The target was a protein from Eubacteriales containing an HMA (heavy-metal-associated) domain, and the sequence used may cover only one domain of it.

Target sequence: MNQMLCSVSGIQNKDQKTQIKNSLNKIEGVGEVGVNLATGTLDIKYNDPATEADIKNCIENTGFKIVYE

Starting binder, a 122-residue nanobody (VHH): AVQLQASGGGFVQPGGSLRLSCAASGFTRGIVAMGWFRQAPGKEREFVSYIRWRDGITYYEDSVKGRFTISRDNSKNTVYLQMNSLRAEDTATYYCAAVEISERYNKVVEYWGQGTQVTVSS

Computed backbone of the complex, before any changes:
């Protein structure tokens, strides 16, 4: 089980939180996706075949930017 | 580890203003947000505000929106809480908080400093 922790720019409301959670959950191998609106932090647990690159690409393609990892 | 030093509390009349300060020192690389919580006697600690470290987005508890403003000094690891239009229900111990993405613990960790007392009374 792998884990990615990051801070992302641009998540400000519940709709955006739902959007990023839904997008990440479509990746085969992604399990739990934690999003904290107050702090802008993501906690993503995943296994093969999902990769760190898949997750990073998904976040950026959804319109958010990783600002700390 | 991060050390947080809060100051600026005091006694003020209803409708008055106070400005709280909090300086972070120590290893601050992993900090992604700083902000404030408060706790009144006999009540649970409640969220007040955060400011995000990289993009500056602010987030407020509903009861303080429009009265409190959180800000950051870009040249320092210091956050401020400007509290205007203070009410008796704002009386509490105010705690500075920092949020870290911790490599050591592989999780998001919150740190709290010593509290500073704010008392709003006529």
């Amino acid at each position: 089980m792998n884990q990615m922790l990051c801070s992302v720019s641009g998540i400000q409301n519940k709709d955006q939180k739902t959007q990023i959670k839904n997008s990440l959950n479509k990746i085969e191998g992604v399990g739990e996706v934690g999003v904290n609106l107050a702090t802008g932090t993501l906690d993503i647990k995943y296994n093969d075949p999902a990769t760190e690159a898949d997750i990073k690409n998904c976040i950026e393609n959804t319109g958010f930017k990783i600002v700390y990892e | 580890a991060v050390q947080l030093q809060a100051s600026g509390g005091g006694f003020v009349q209803p409708g008055g203003s106070l400005r709280l300060s909090c300086a972070a020192s120590g290893f601050t690389r992993g900090i992604v947000a700083m902000g404030w919580f408060r706790q009144a006697p006999g009540k649970e600690r409640e969220f007040v505000s955060y400011i995000r470290w990289r993009d500056g987005i602010t987030y407020y508890e509903d009861s303080v929106k429009g009265r409190f403003t959180i800000s950051r000094d870009n040249s320092k690891n210091t956050v401020y809480l400007q509290m205007n239009s203070l009410r008796a229900e704002d009386t509490a111990t105010y705690y500075c908080a920092a949020v870290e993405i911790s490599e050591r613990y592989n999780k998001v960790v919150e740190y709290w400093g010593q509290g500073t007392q704010v008392t709003v009374s006529s």

The site spanned the target's strands around Leu5, Ser7, Thr41 and Tyr68, and its loops at Ile11–Gln12 and Leu37–Thr39. The nanobody met it mainly through CDR2 and CDR3. Numbering is sequential along each chain and follows no antibody scheme. All structures and outcomes here were predicted by computation, and none was measured. Each round mutated the working design, meaning the best variant up to that point.

Round 1, N106Y, scored far below the starting design. Asn106 in CDR3 had made a backbone hydrogen bond to target Gln3. The tyrosine variant could not be placed reliably, perhaps because the ring was too bulky there.

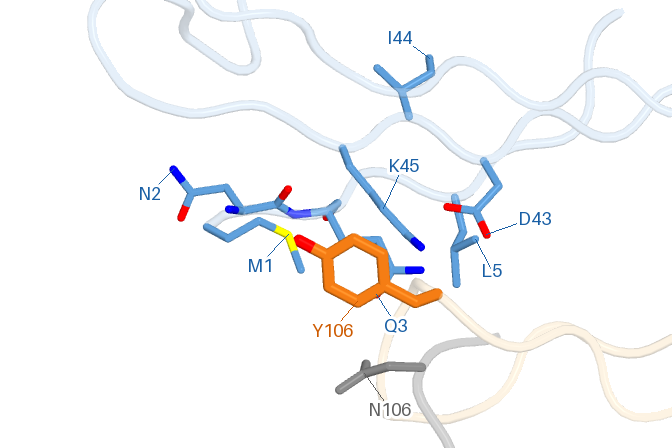
N106Y overlaid on the earlier pose near target Gln3, Leu5 and Asp43, with the old side chain gray, the new one orange and target residues blue. Here and below, any dashes link polar atoms that lie close in one sampled model; the text counts only contacts that most of the models share.

In round 2, V32R/R52V was computed to be strongly unfavorable. Binder Val32 had rested against target Ser7 and Tyr68, while binder Arg52 had hydrogen-bonded to the target backbone at Ile11 and Leu37 and lain against Thr39 and Gly40. No dependable pose emerged to show how each mutation contributed.

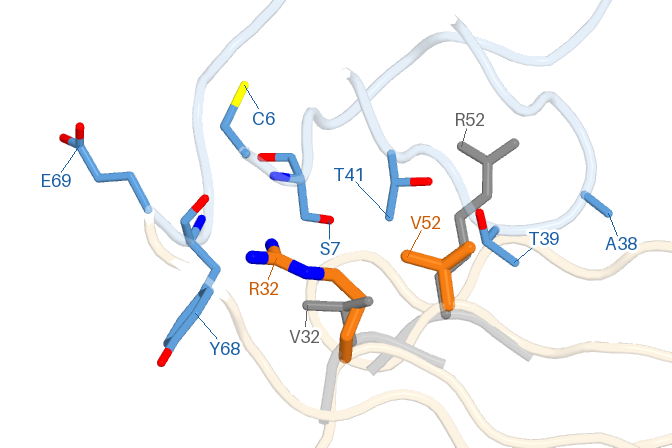
V32R/R52V overlaid on the earlier pose, near target Ser7, Thr39 and Tyr68.

Round 3 made E103R/N106K, which outperformed the start in silico and became the working design. Glu103 in CDR3 had lacked a steady contact, whereas Arg103 hydrogen-bonded to the backbone of target Leu5 and Glu69 and leaned on the latter. Binder Lys106 kept the backbone bond to target Gln3. A long, positive hydrogen-bond donor plausibly suited the target's acidic end, though neither mutation was tested alone.

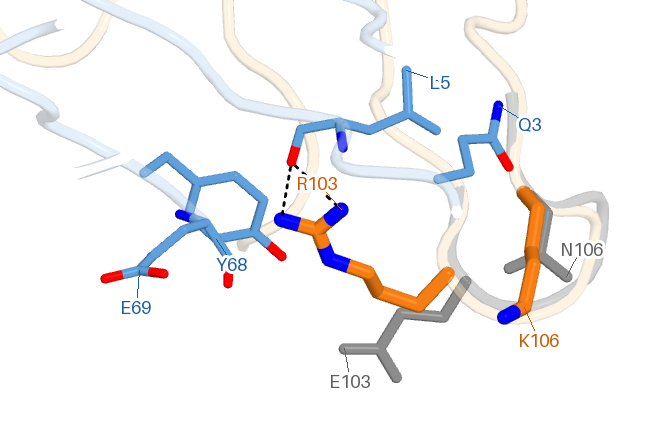
E103R/N106K with target Gln3, Leu5, Tyr68 and Glu69.

R52V alone, in round 4, underperformed the working design by a wide margin and left the pose uncertain. Valine could not replace arginine's side-chain bonds to the backbone of the two target loops, and its short, branched shape probably filled the space poorly.

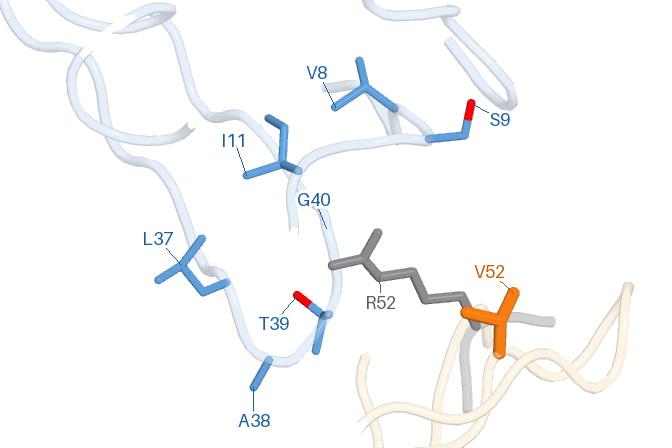
R52V with target Ile11, Leu37, Thr39 and Gly40.

With R103D/K107V in round 5, the modelled interface deteriorated sharply, and no convincing placement was found. Aspartate removed the donor groups of binder Arg103 and may have repelled target Glu69. Binder Lys107 had only grazed target Leu5, but its replacement could also have mattered.

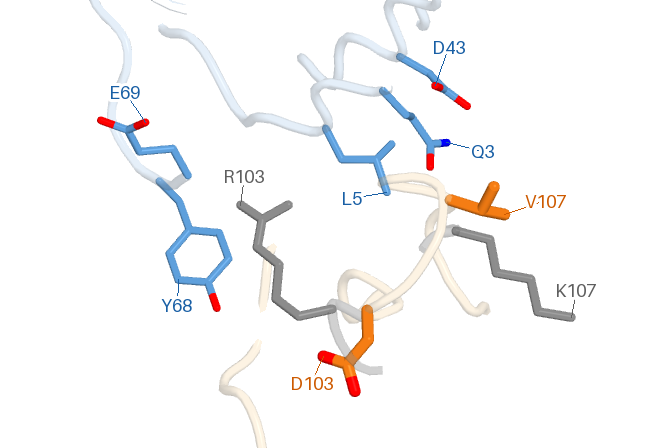
R103D/K107V overlaid on the earlier pose, near target Leu5, Asp43 and Glu69.

Round 6, R52Q/K107E, scored about level with the working design and was not kept. Binder Gln52 still lay against target Thr39 but lacked arginine's backbone bonds, and binder Glu107 brushed target Leu5 as lysine had. Those bonds were therefore dispensable in this pairing. Glutamine's fairly long, flexible chain may have sufficed, or Glu107 may have compensated in a way the contacts did not reveal.

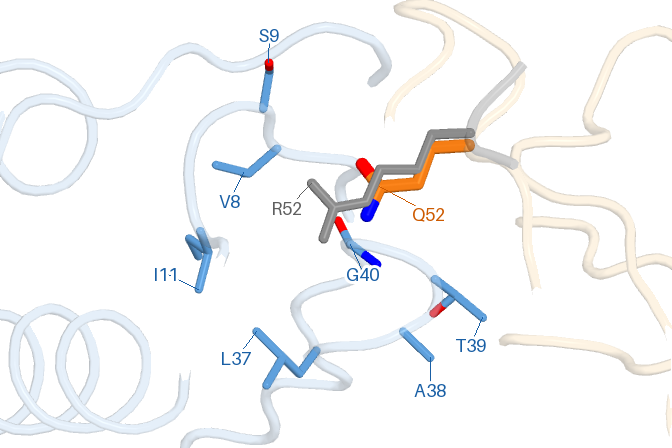
R52Q with target Ile11, Leu37 and Thr39.

In round 7, R52F was computed to be highly unfavorable. The nanobody had no well-defined position on the target, suggesting that a rigid, nonpolar ring fitted badly against the backbone that arginine had reached.

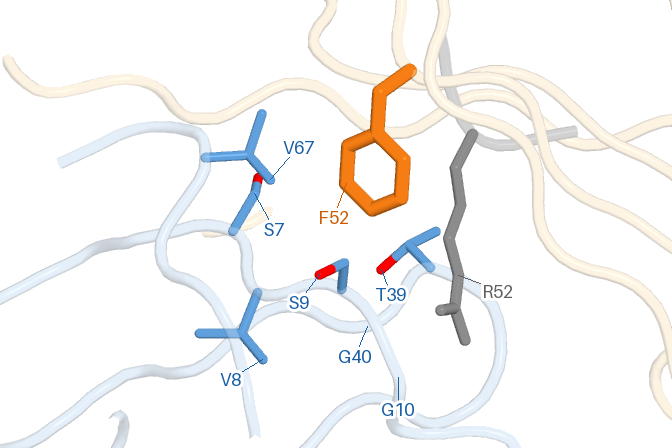
R52F with target Ser9, Thr39 and Gly40.

Round 8 introduced V108L, and the modelled interface improved, so the mutation was carried forward. Val108 in CDR3 had only skimmed target Leu5 and Thr41, whereas leucine settled against both. Its extra carbon apparently closed a gap over the strands, outweighing the loss of contact between binder Ile101 and target Thr41.

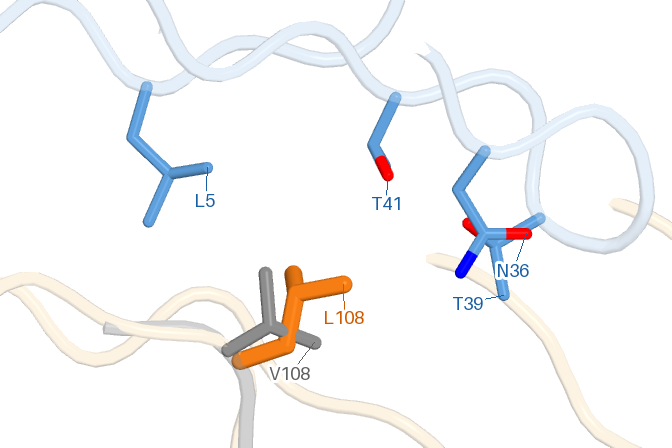
V108L with target Leu5, Asn36, Thr39 and Thr41.

D55T/K107F, in round 9, scored far below the working design and gave no trustworthy pose. Asp55 in CDR2 had touched and hydrogen-bonded to target Ser9. Threonine may have broken that bond, or phenylalanine may have crowded the edge near target Leu5, but the two effects were not separated.

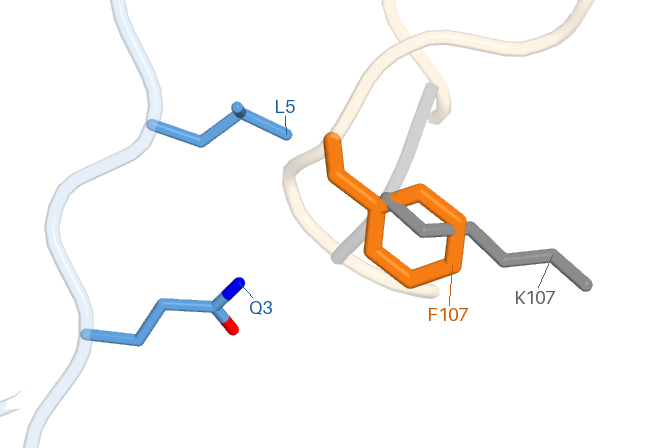
K107F overlaid on the earlier pose, near target Gln3 and Leu5.

Round 10, R103F/L108H, underperformed severely in silico, with the binding geometry unresolved. Phenylalanine could not donate the hydrogen bonds of binder Arg103, and histidine put a polar ring where leucine had fitted against target Leu5 and Thr41. Either could have caused the drop.

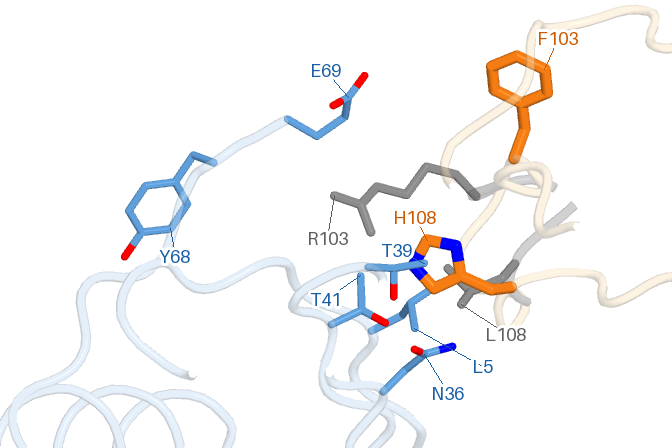
R103F/L108H with target Leu5, Thr41, Tyr68 and Glu69.

In round 11, R52P made the modelled interface deteriorate greatly, and the complex could not be predicted with confidence. Proline offered neither reach nor a hydrogen-bond donor, and it may also have distorted CDR2.

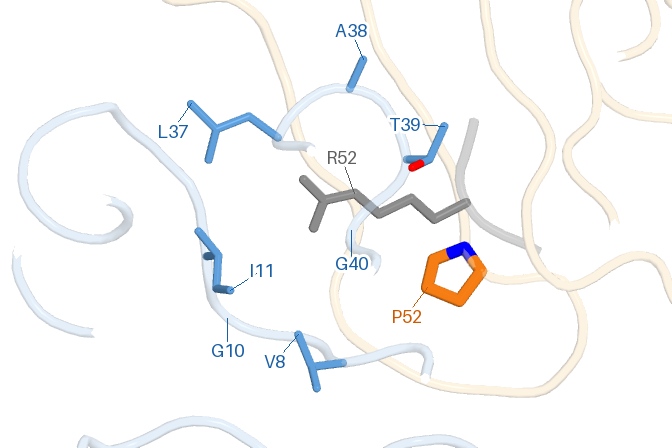
R52P with target Ile11, Leu37, Thr39 and Gly40.

Round 12, I57N, scored above the working design and replaced it. Ile57 in CDR2 had rested on target Gln12, while asparagine made only light contact with that residue and target Ser9. Binder Val32 picked up contact with target Tyr68, and binder Asp55 lost its packing against target Ser9. A small polar side chain may have suited these polar neighbours, but the contacts did not clearly explain the gain.

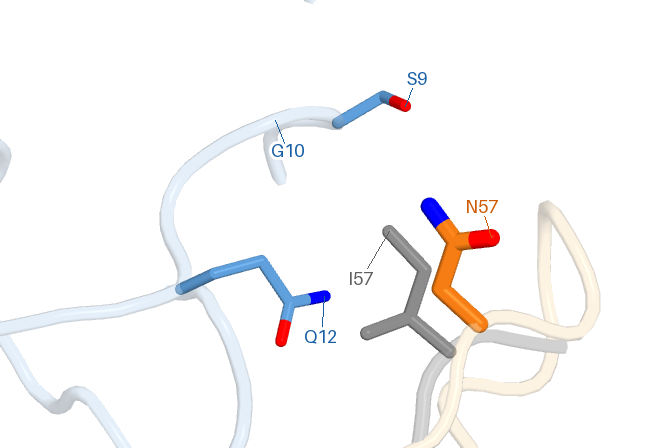
I57N with target Ser9, Gly10 and Gln12.

R52N, in round 13, was computed to be very unfavorable and yielded no reliable pose. Asparagine carries glutamine's amide on a chain one carbon shorter, so polarity without reach seemed insufficient, although glutamine had been tested only alongside K107E.

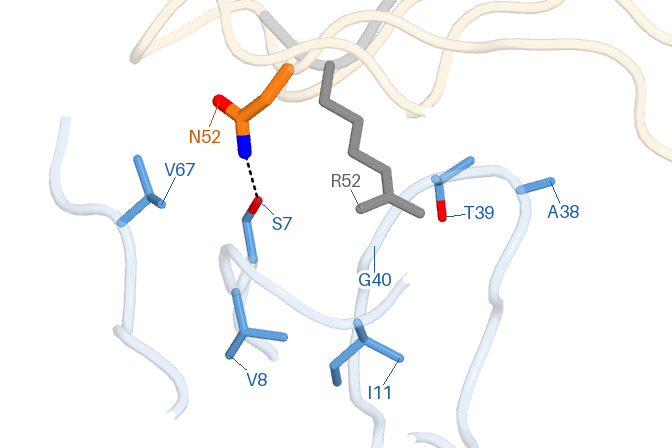
R52N with target Ile11, Thr39 and Gly40.

Round 14, R52S/T58Y, fell far below the working design in silico. The nanobody shifted, leaving its Ser52 in faint contact with target Ser7 and Val67, and its Tyr58 without threonine's slight touch on target Gln12. Binder Tyr59 left target Leu37 and Ala38, while binder Phe37 met Ala38. Shortening residue 52 may have let CDR2 slide, though T58Y could have contributed.

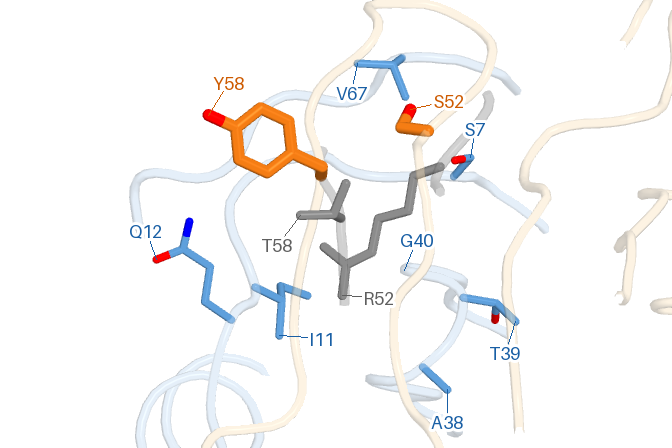
R52S/T58Y with target Ser7, Gln12, Ala38 and Val67.

With Y59L in round 15, the modelled interface deteriorated steeply. Tyr59 in CDR2 had spanned target Gln12, Leu37 and Ala38, but leucine reached only Ala38. Binder Val32 also lost target Tyr68, while binder Leu108 gained target Asn36. The broad aromatic side chain seemed to bridge the two target loops as leucine could not.

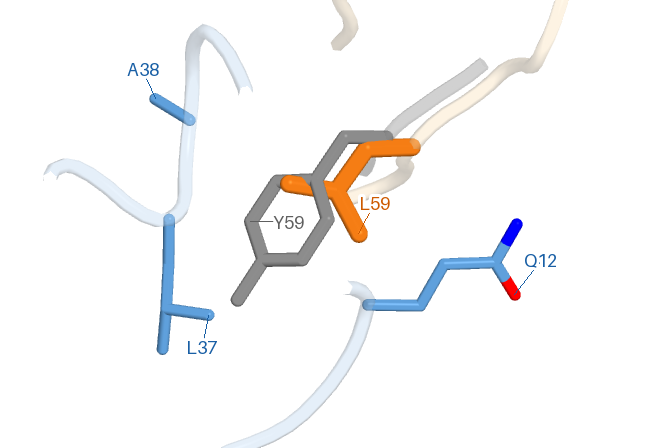
Y59L with target Gln12, Leu37 and Ala38.

Round 16, R29I/R54K, was computed to be favorable and was adopted. Ile29 in CDR1 only grazed target Tyr68, and Lys54 in CDR2 lay against target Val67 and Tyr68, each like the arginine it replaced. Binder Val32 lost its contact with target Tyr68. These contacts neither explained the gain nor assigned it to one mutation.

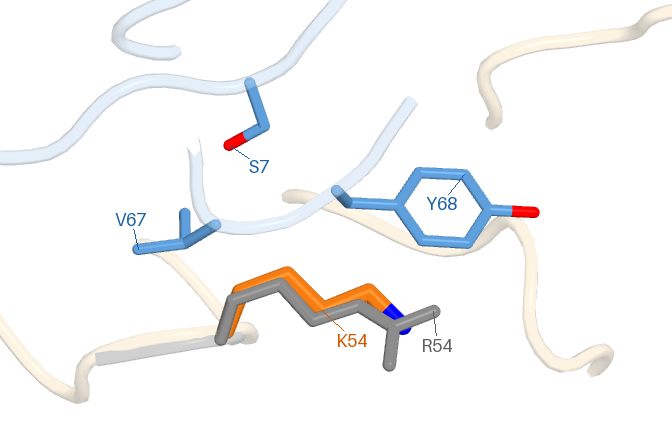
R54K with target Ser7, Val67 and Tyr68.

The best design overall carried R29I/R54K/I57N/E103R/N106K/V108L. It scored far above the start, and its interface was predicted with confidence.

Final sequence: AVQLQASGGGFVQPGGSLRLSCAASGFTIGIVAMGWFRQAPGKEREFVSYIRWKDGNTYYEDSVKGRFTISRDNSKNTVYLQMNSLRAEDTATYYCAAVEISRRYKKLVEYWGQGTQVTVSS

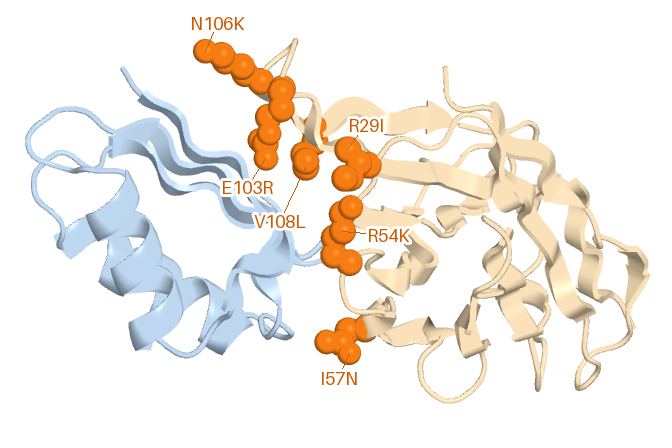
The final complex, with the target pale blue, the binder pale orange and side chains that differ from the start as orange spheres.

Against this target, the predictions favored a binder that held the two loops with CDR2 and covered the strands with CDR3. In CDR2, that meant long, polar Arg52 reaching the target backbone, aromatic Tyr59 across both loops, Asp55 bonded to target Ser9, and asparagine over isoleucine at 57. In CDR3, it meant leucine over valine at 108, by target Thr41, and a positive donor at 103, by target Glu69, introduced together with Lys106. Binder Ala33, Phe47, Tyr50 and Val99 surrounded target Ala38 and Thr39, and binder Ile101 lay on the strands, but none was varied.

The predictions disfavored short or ring-shaped side chains at binder position 52, where only glutamine, paired with K107E, held level. They also argued against Y59L and N106Y and, as pairs, R103D/K107V, R103F/L108H and D55T/K107F.